Substitutions in a minibinder designed against chorismate mutase

The starting design is a 90-residue minibinder whose first and third helices lie against a largely helical surface of chorismate mutase from Euryarchaeota. All structures here are predictions, and every statement about binding is computed from them rather than measured.

Target sequence: MSLDEMRSKIEEIDRRIMELIAERTDIAILIAEIKEREGLPITDKDQEKKVMQRVSKNADLFGVDKEGVERIFQMLIELNKSKQRRKF

Starting binder sequence: MLSDRVRILIAYAREELRQASDPGTREFLRAIIEELRDLLAEVEALERRIGGRPPSPAQARELRRLTGRLRGAMRRVIARMREAAREARQ

Predicted complex (target, then binder):
């Protein structure tokens, strides 16, 4: 595989990552709407803790850098919370 | 895939329809589901033409247009469901 082909592969992977982020955001918005109707708080620290526990376990399972991936998922959680707080 | 995002909203709207009793809300949800099914068909056709390769500039413009339609539909669904919830509390 040439350098150009490897770079193309990275670009494809980046598009797939972006698609998953968009999907995650859509779901987060719909969850927030349900929570609002049910009178539940948008922020749920227990659920965030469960997400991070899953991330740590999956980092081991997939053999990726745990500390780095945990930072990435913290940022994803904050991104989704900012979209959930936005009024429609 | 954009099609996955459309399917998520369809599934959400179908569940709301199963729970809704207000005839106006039910009519709205049926209409939005039909609109989203049409959107899904367009999105899937475009995704087949792209085929996993990077989209052309024209295809990228079309993806942005279809994404806009999805976002607009989502906003209308959320707004309608919030209105329905407020009316139910009165």
């Amino acid at each position: 595989m040439s350098l150009d082909e490897m770079r193309s592969k990275i670009e494809e992977i980046d598009r797939r990552i972006m698609e998953l982020i968009a999907e995650r955001t859509d779901i987060a918005i719909l969850i927030a709407e349900i929570k609002e109707r049910e009178g539940l708080p948008i922020t749920d620290k227990d659920q965030e803790k469960k997400v991070m526990q899953r991330v740590s376990k999956n980092a081991d399972l997939f053999g990726v850098d745990k500390e780095g991936v945990e930072r990435i998922f913290q940022m994803l959680i904050e991104l989704n919370k900012s979209k959930q707080r936005r009024k429609f | 895939m954009l099609s996955d995002r459309v399917r998520i909203l369809i599934a959400y709207a179908r569940e709301e329809l199963r729970q809704a009793s207000d005839p106006g809300t039910r009519e709205f949800l049926r209409a939005i589901i039909e609109e989203l099914r049409d959107l899904l068909a367009e999105v899937e056709a475009l995704e087949r033409r792209i085929g996993g390769r990077p989209p052309s500039p024209a295809q990228a413009r079309e993806l942005r247009r279809l994404t806009g339609r999805l976002r607009g539909a989502m906003r209308r669904v959320i707004a309608r469901m919030r209105e329905a919830a407020r009316e139910a509390r009165q």

On binder helix 1, Arg5 and Glu16 form salt bridges with target Asp26 and Arg37, respectively. Between them, binder Ile8 rests on target Glu23 and Ile27, and binder Tyr12 on target Leu30 and Ile34. From helix 3, Met74 meets target Asp26 and Ile29, Ile78 meets target Glu33 and Phe88, and Arg82 pairs with target Glu36. Each step modifies the best design so far, and all substitutions refer to the binder.

Step 1, p.Arg5Tyr, gives a large predicted loss. The arginine lies along target Ala22 and Glu23 and pairs with Asp26, whereas the tyrosine variant cannot be placed reliably on the target. A rigid, neutral ring is probably a poor replacement for a flexible cation beside these acidic residues.

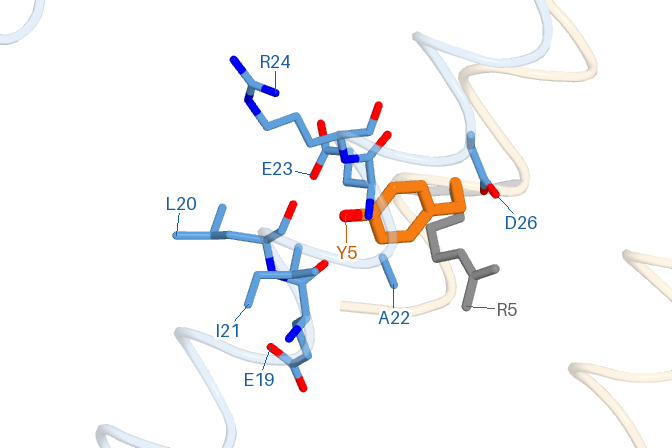
p.Arg5Tyr overlaid on the earlier pose near target Ala22, Glu23 and Asp26, with the old side chain gray, the new one orange and target residues blue. Each close-up shows one of several predicted models, with close polar atoms joined by dashes; only those that persist from model to model count as bonds in the text.

In step 2, p.Tyr12Ile is predicted to destabilize the complex greatly. Tyrosine covers the hydrophobic target residues Leu30 and Ile34, and with isoleucine no dependable binding arrangement emerges. Hydrophobicity alone seems insufficient, perhaps because the shorter, branched chain lacks the ring's reach.

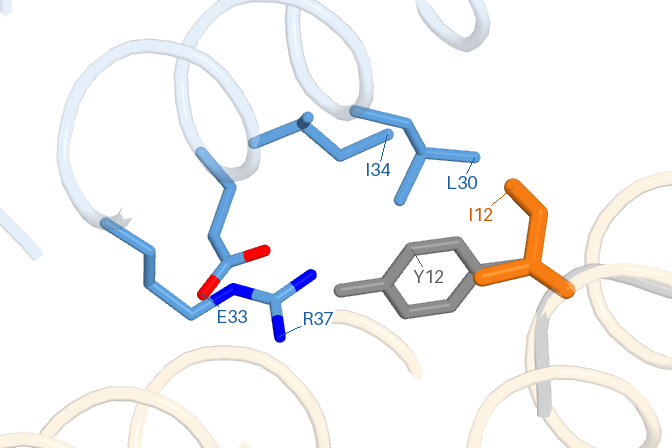
p.Tyr12Ile overlaid on the earlier pose, with target Leu30, Glu33, Ile34 and Arg37.

Step 3 makes p.Glu16Asp, and the variant is far less likely to bind, by the model. Glutamate forms a salt bridge with target Arg37, while aspartate leaves the binder's placement uncertain. Since the charge is unchanged, side-chain length or aspartate's weaker preference for helices may be responsible.

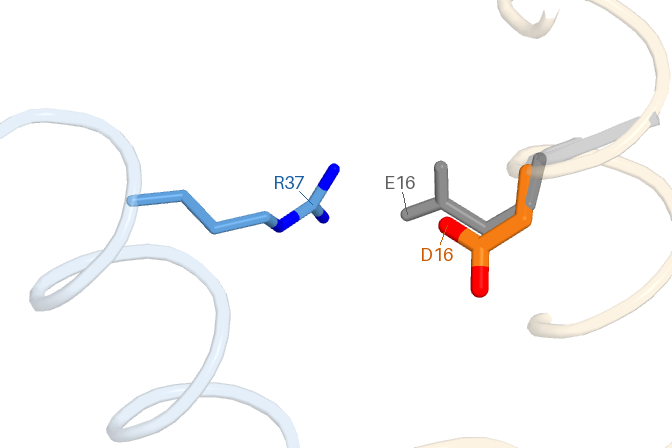
p.Glu16Asp overlaid on the earlier pose beside target Arg37.

Step 4, p.Leu70Lys in helix 3, is computed to be favorable. Leucine only grazes target Asp26, but lysine forms a salt bridge with it. This acid, already paired with binder Arg5, apparently accommodates a second positive partner. Lys70 is carried forward.

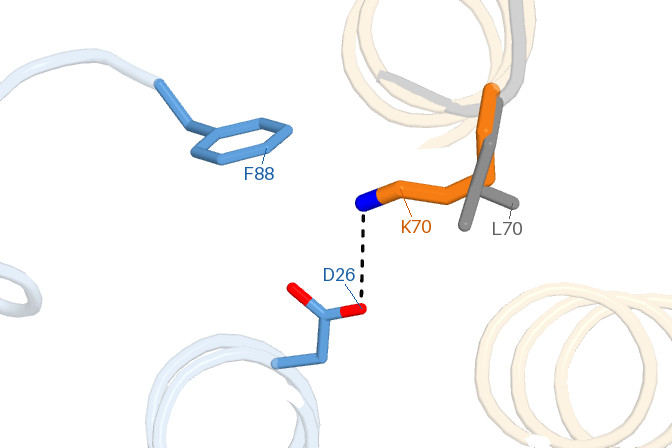
p.Leu70Lys with target Asp26 and Phe88.

With p.Gln19Arg in step 5, predicted affinity increases. The helix 1 glutamine makes marginal contact with target Arg37, whereas arginine settles against it despite their like charges. Arginines can stack, and binder Glu16 may offset the repulsion, so the added packing plausibly outweighs its cost. Arg19 joins Lys70 in the best design so far.

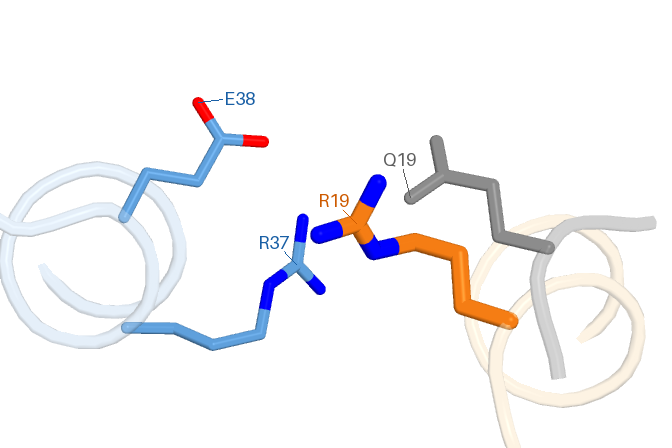
p.Gln19Arg with target Arg37 and Glu38.

Step 6, p.Lys70Asn, brings a predicted loss. The salt bridge to target Asp26 gives way to a glancing contact like that of the original leucine. Together, the three residues tried here suggest that a long, positive side chain matters more than polarity alone, and lysine stays.

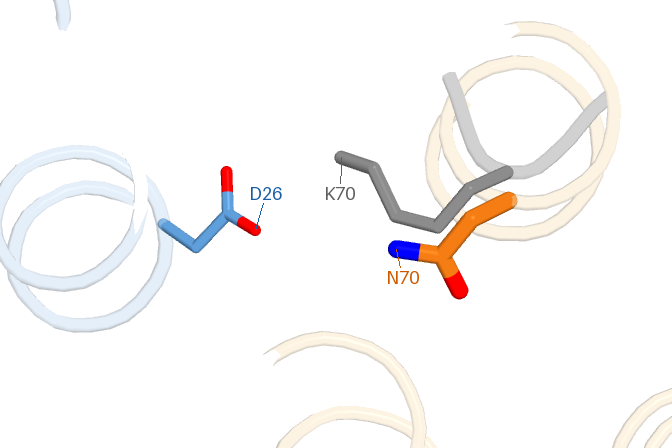
p.Lys70Asn beside target Asp26.

In step 7, p.Arg5Val is computed to be strongly unfavorable. The model no longer finds a convincing position for the binder. Valine is short and uncharged, so it presumably can neither span target Ala22 and Glu23 as arginine does nor replace the bridge to Asp26.

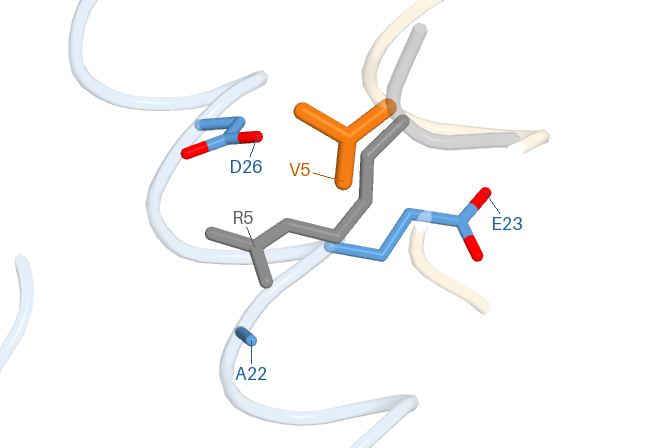
p.Arg5Val overlaid on the earlier pose, with target Ala22, Glu23 and Asp26.

Step 8 introduces p.Tyr12Trp, and predicted affinity decreases. Both rings contact target Leu30 and Ile34, so the contacts do not explain the difference. The loss is milder than with isoleucine, consistent with a patch that prefers an aromatic ring of about tyrosine's size.

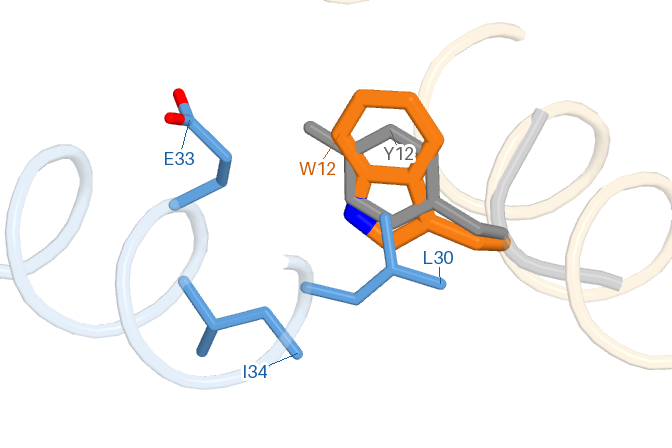
p.Tyr12Trp with target Leu30, Glu33 and Ile34.

Step 9, p.Met74Asn, produces a large predicted loss. In the best design so far, methionine stretches over target Asp26, Ile29 and Leu30; the asparagine variant has no well-defined placement. A short, polar amide is probably ill suited to covering these mostly aliphatic neighbors.

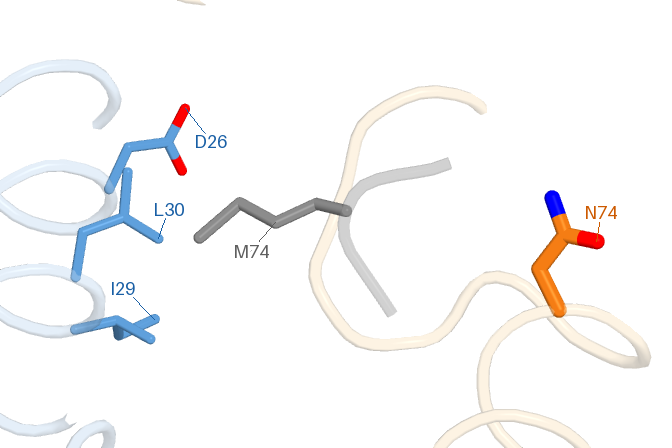
p.Met74Asn overlaid on the earlier pose, with target Asp26, Ile29 and Leu30.

Step 10 combines p.Arg5Leu and p.Glu16Arg, which together are predicted to destabilize the complex severely. The original residues bridge to target Asp26 and Arg37, and without them the binding geometry is uncertain. Leucine removes one charge pair and arginine would make the other repulsive, but their separate effects are unknown.

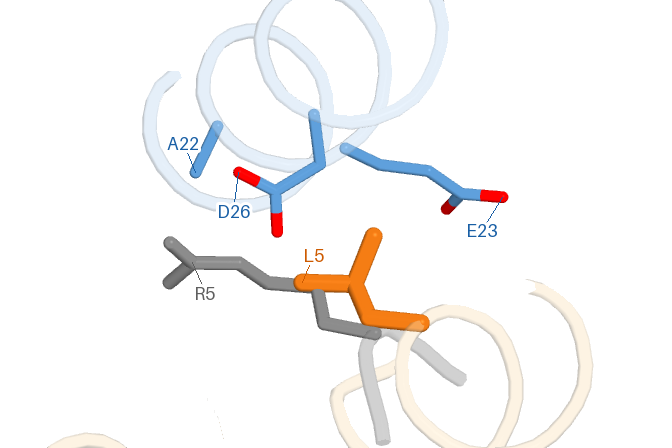
p.Arg5Leu with target Ala22, Glu23 and Asp26.

In step 11, p.Pro54Glu leaves predicted affinity essentially unchanged. This loop proline leans on target Arg15, while glutamate gives up that contact and sits near the like-charged target Glu11. The loop appears more tolerant than the helical sites, and proline is retained.

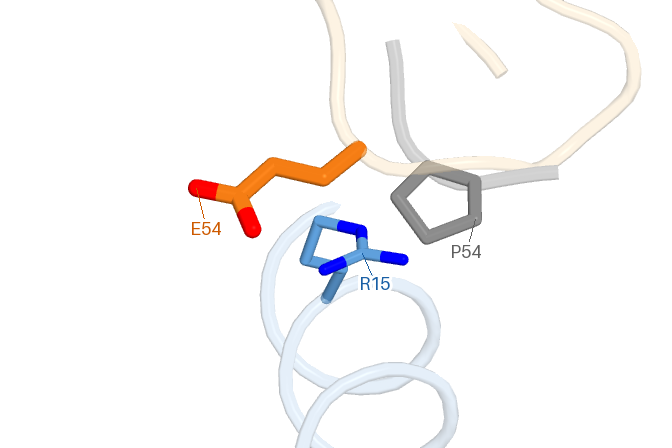
p.Pro54Glu beside target Arg15.

Step 12 pairs p.Met1His with p.Arg5Asn, making the design much less likely to bind, by the model. Either residue at position 1 merely brushes target Glu19. Binder Asn5 keeps contact with target Glu23 but loses Ala22 and the Asp26 salt bridge, while binder Pro55 newly meets target Arg15. Earlier steps point to position 5 as the likelier cause, although this pair does not isolate it.

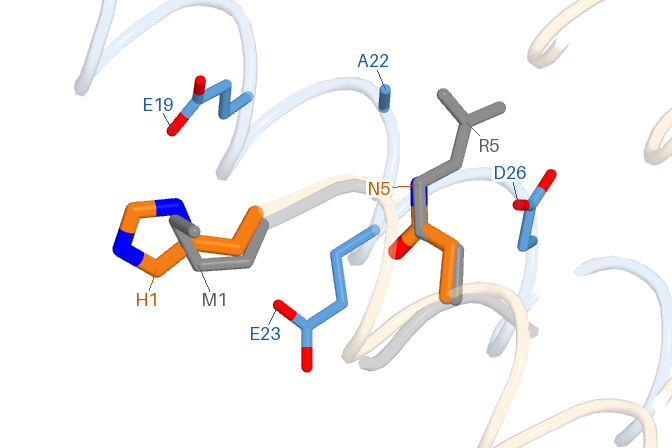
p.Arg5Asn and p.Met1His with target Glu19, Ala22, Glu23 and Asp26.

With p.Glu16Ala and p.Met74Leu in step 13, predicted affinity decreases sharply. Alanine forfeits the bridge to target Arg37, and leucine reaches only target Leu30, leaving Asp26 and Ile29. Binder Tyr12 gains contact with target Glu33 and binder Arg82 a bridge to target Glu36, evidently without compensating. Either substitution, or both, could account for the loss.

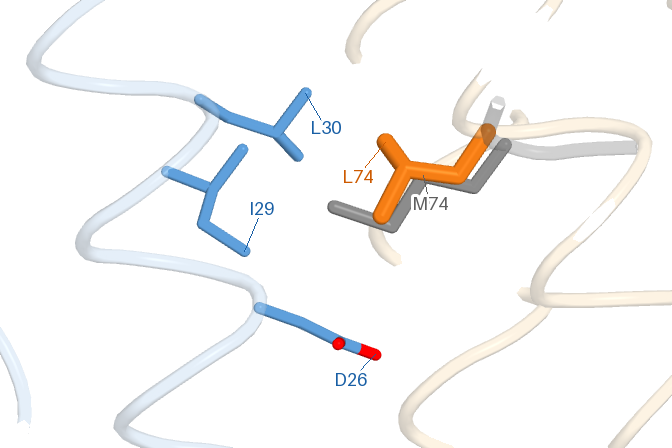
p.Met74Leu with target Asp26, Ile29 and Leu30.

Step 14, p.Arg82Glu, is computed to be unfavorable. In the best design so far, this arginine pairs with target Glu33. Glutamate instead bridges to target Lys87, and binder Ala85 comes against target Arg37, but the new carboxylate lies near target Glu33 and Glu36. Repulsion from those acids probably dominates.

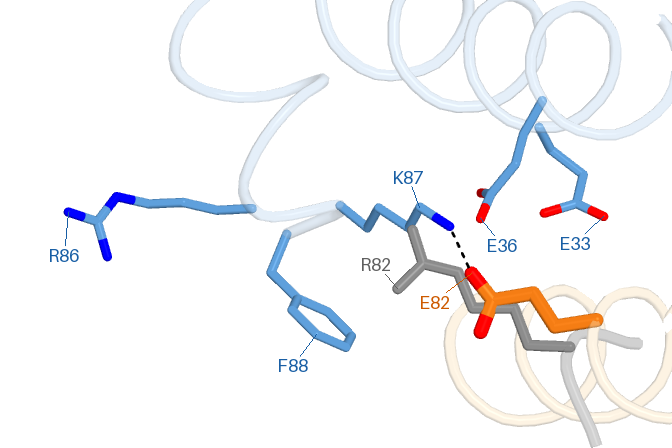
p.Arg82Glu with target Glu33, Glu36, Arg86, Lys87 and Phe88.

Step 15 combines p.Asp4Leu and p.Pro54Arg for a predicted gain. In helix 1, leucine replaces an acid close to target Glu23 and rests against that residue. In the loop, arginine preserves contact with target Arg15 and adds a salt bridge to Glu11. Target Glu23 also gains a backbone hydrogen bond with binder Met1 and loses contact with binder Ile8. Both substitutions plausibly suit the acidic surface, so neither can be credited alone, and both are carried forward.

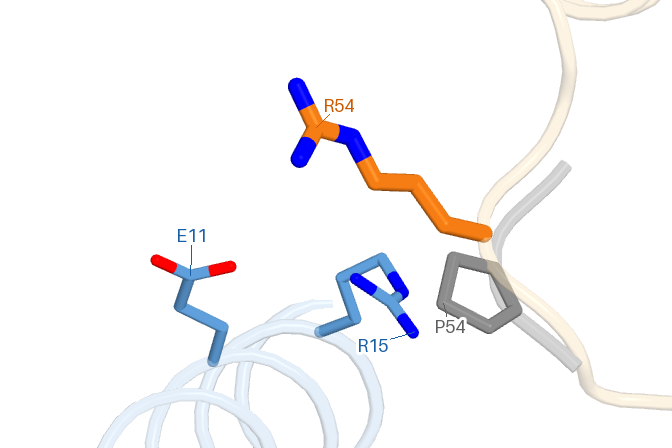
p.Pro54Arg with target Glu11 and Arg15.

In step 16, p.Arg5His is predicted to destabilize the complex substantially. Histidine hydrogen-bonds to target Glu23 and contacts Ile27, but abandons Ala22 and Asp26. Binder Arg71 picks up a bridge to Asp26, yet binder Met1 loses its hydrogen bond, Arg54 its packing with target Arg15, and Met74 its contact with target Ile29. These scattered changes suggest that Arg5 helps align the whole binder.

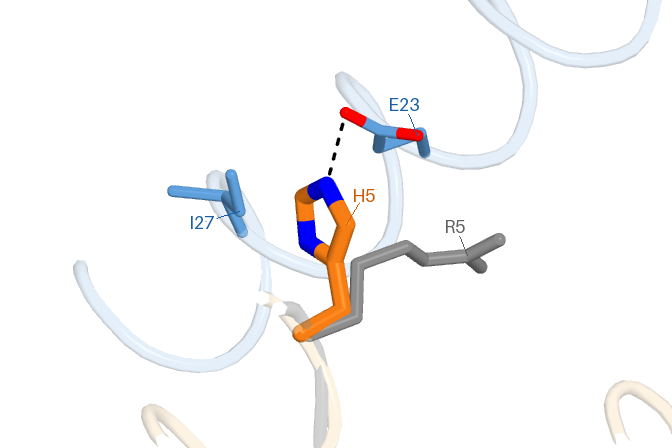
p.Arg5His near target Glu23 and Ile27, with the old binder overlaid on the new pose.

Step 17, p.Met74His, results in a large predicted loss. Histidine still meets target Asp26 and Leu30 but misses Ile29, and binder Arg75 moves away from target Arg86 and Phe88. The leucine variant also misses Ile29, suggesting that methionine's flexible, nonpolar reach is what this site needs.

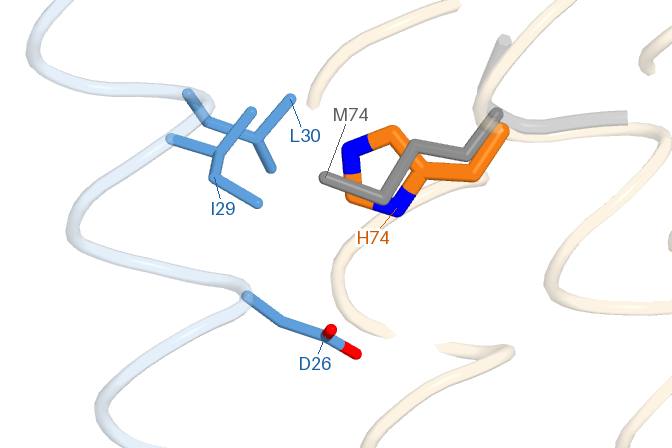
p.Met74His with target Asp26, Ile29 and Leu30.

Step 18, p.Glu34Ser, is computed to be about neutral. Neither side chain at this helix 2 position makes lasting contact with the target, which probably explains the indifference. Binder Arg75 no longer sits near target Arg86, with no evident benefit, and glutamate is kept.

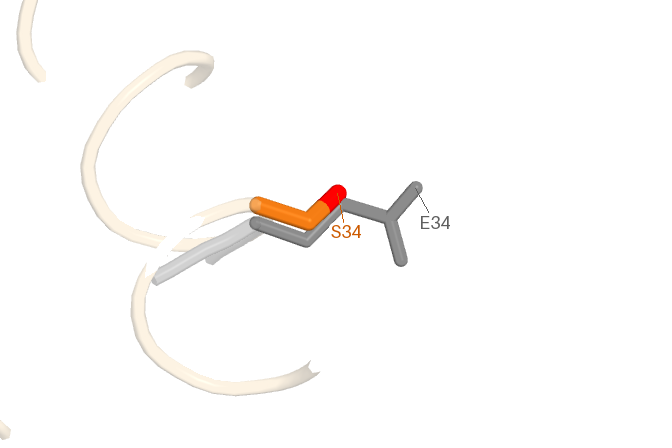
p.Glu34Ser, with no target residue close enough to be drawn.

The best design overall comes from step 15 and carries p.Asp4Leu, p.Gln19Arg, p.Pro54Arg and p.Leu70Lys. By the model, it is far more likely to bind than the starting design, and its interface is predicted with confidence.

Final binder sequence: MLSLRVRILIAYAREELRRASDPGTREFLRAIIEELRDLLAEVEALERRIGGRRPSPAQARELRRLTGRKRGAMRRVIARMREAAREARQ

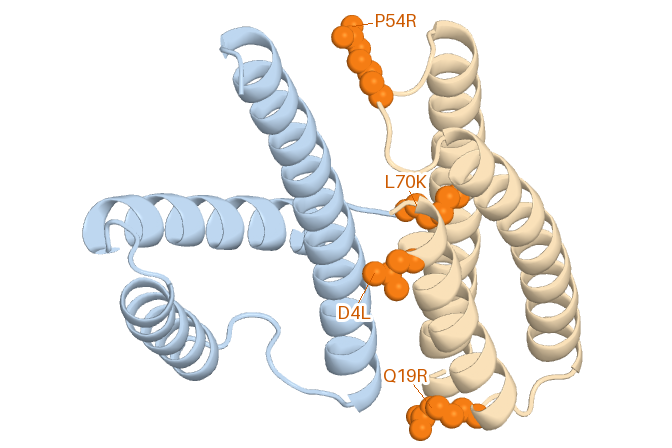
The final complex, with the target pale blue, the binder pale orange and side chains that differ from the start as orange spheres.

The predictions favor a binder that covers the target's hydrophobic patch at Ile27, Ile29 and Leu30 and surrounds it with long, charged side chains. The most sensitive binder positions tested are Arg5, bridging to target Asp26; Tyr12, placing a ring on target Leu30; Glu16, reaching target Arg37; and Met74, spanning target Ile29 and Leu30. They are supported by lysine at 70 facing target Asp26, arginine at 19 against target Arg37, and arginine at 82 near target Glu33. Leucine at 4 and arginine at 54 are favored as a pair.

The predictions argue against replacing Arg5, shortening Glu16 or Lys70, exchanging Tyr12 for a branched chain or a larger ring, putting polar groups at 74, and placing an acid at 82. At the central positions, the model appears to require suitable length and shape as well as matching charge or hydrophobicity.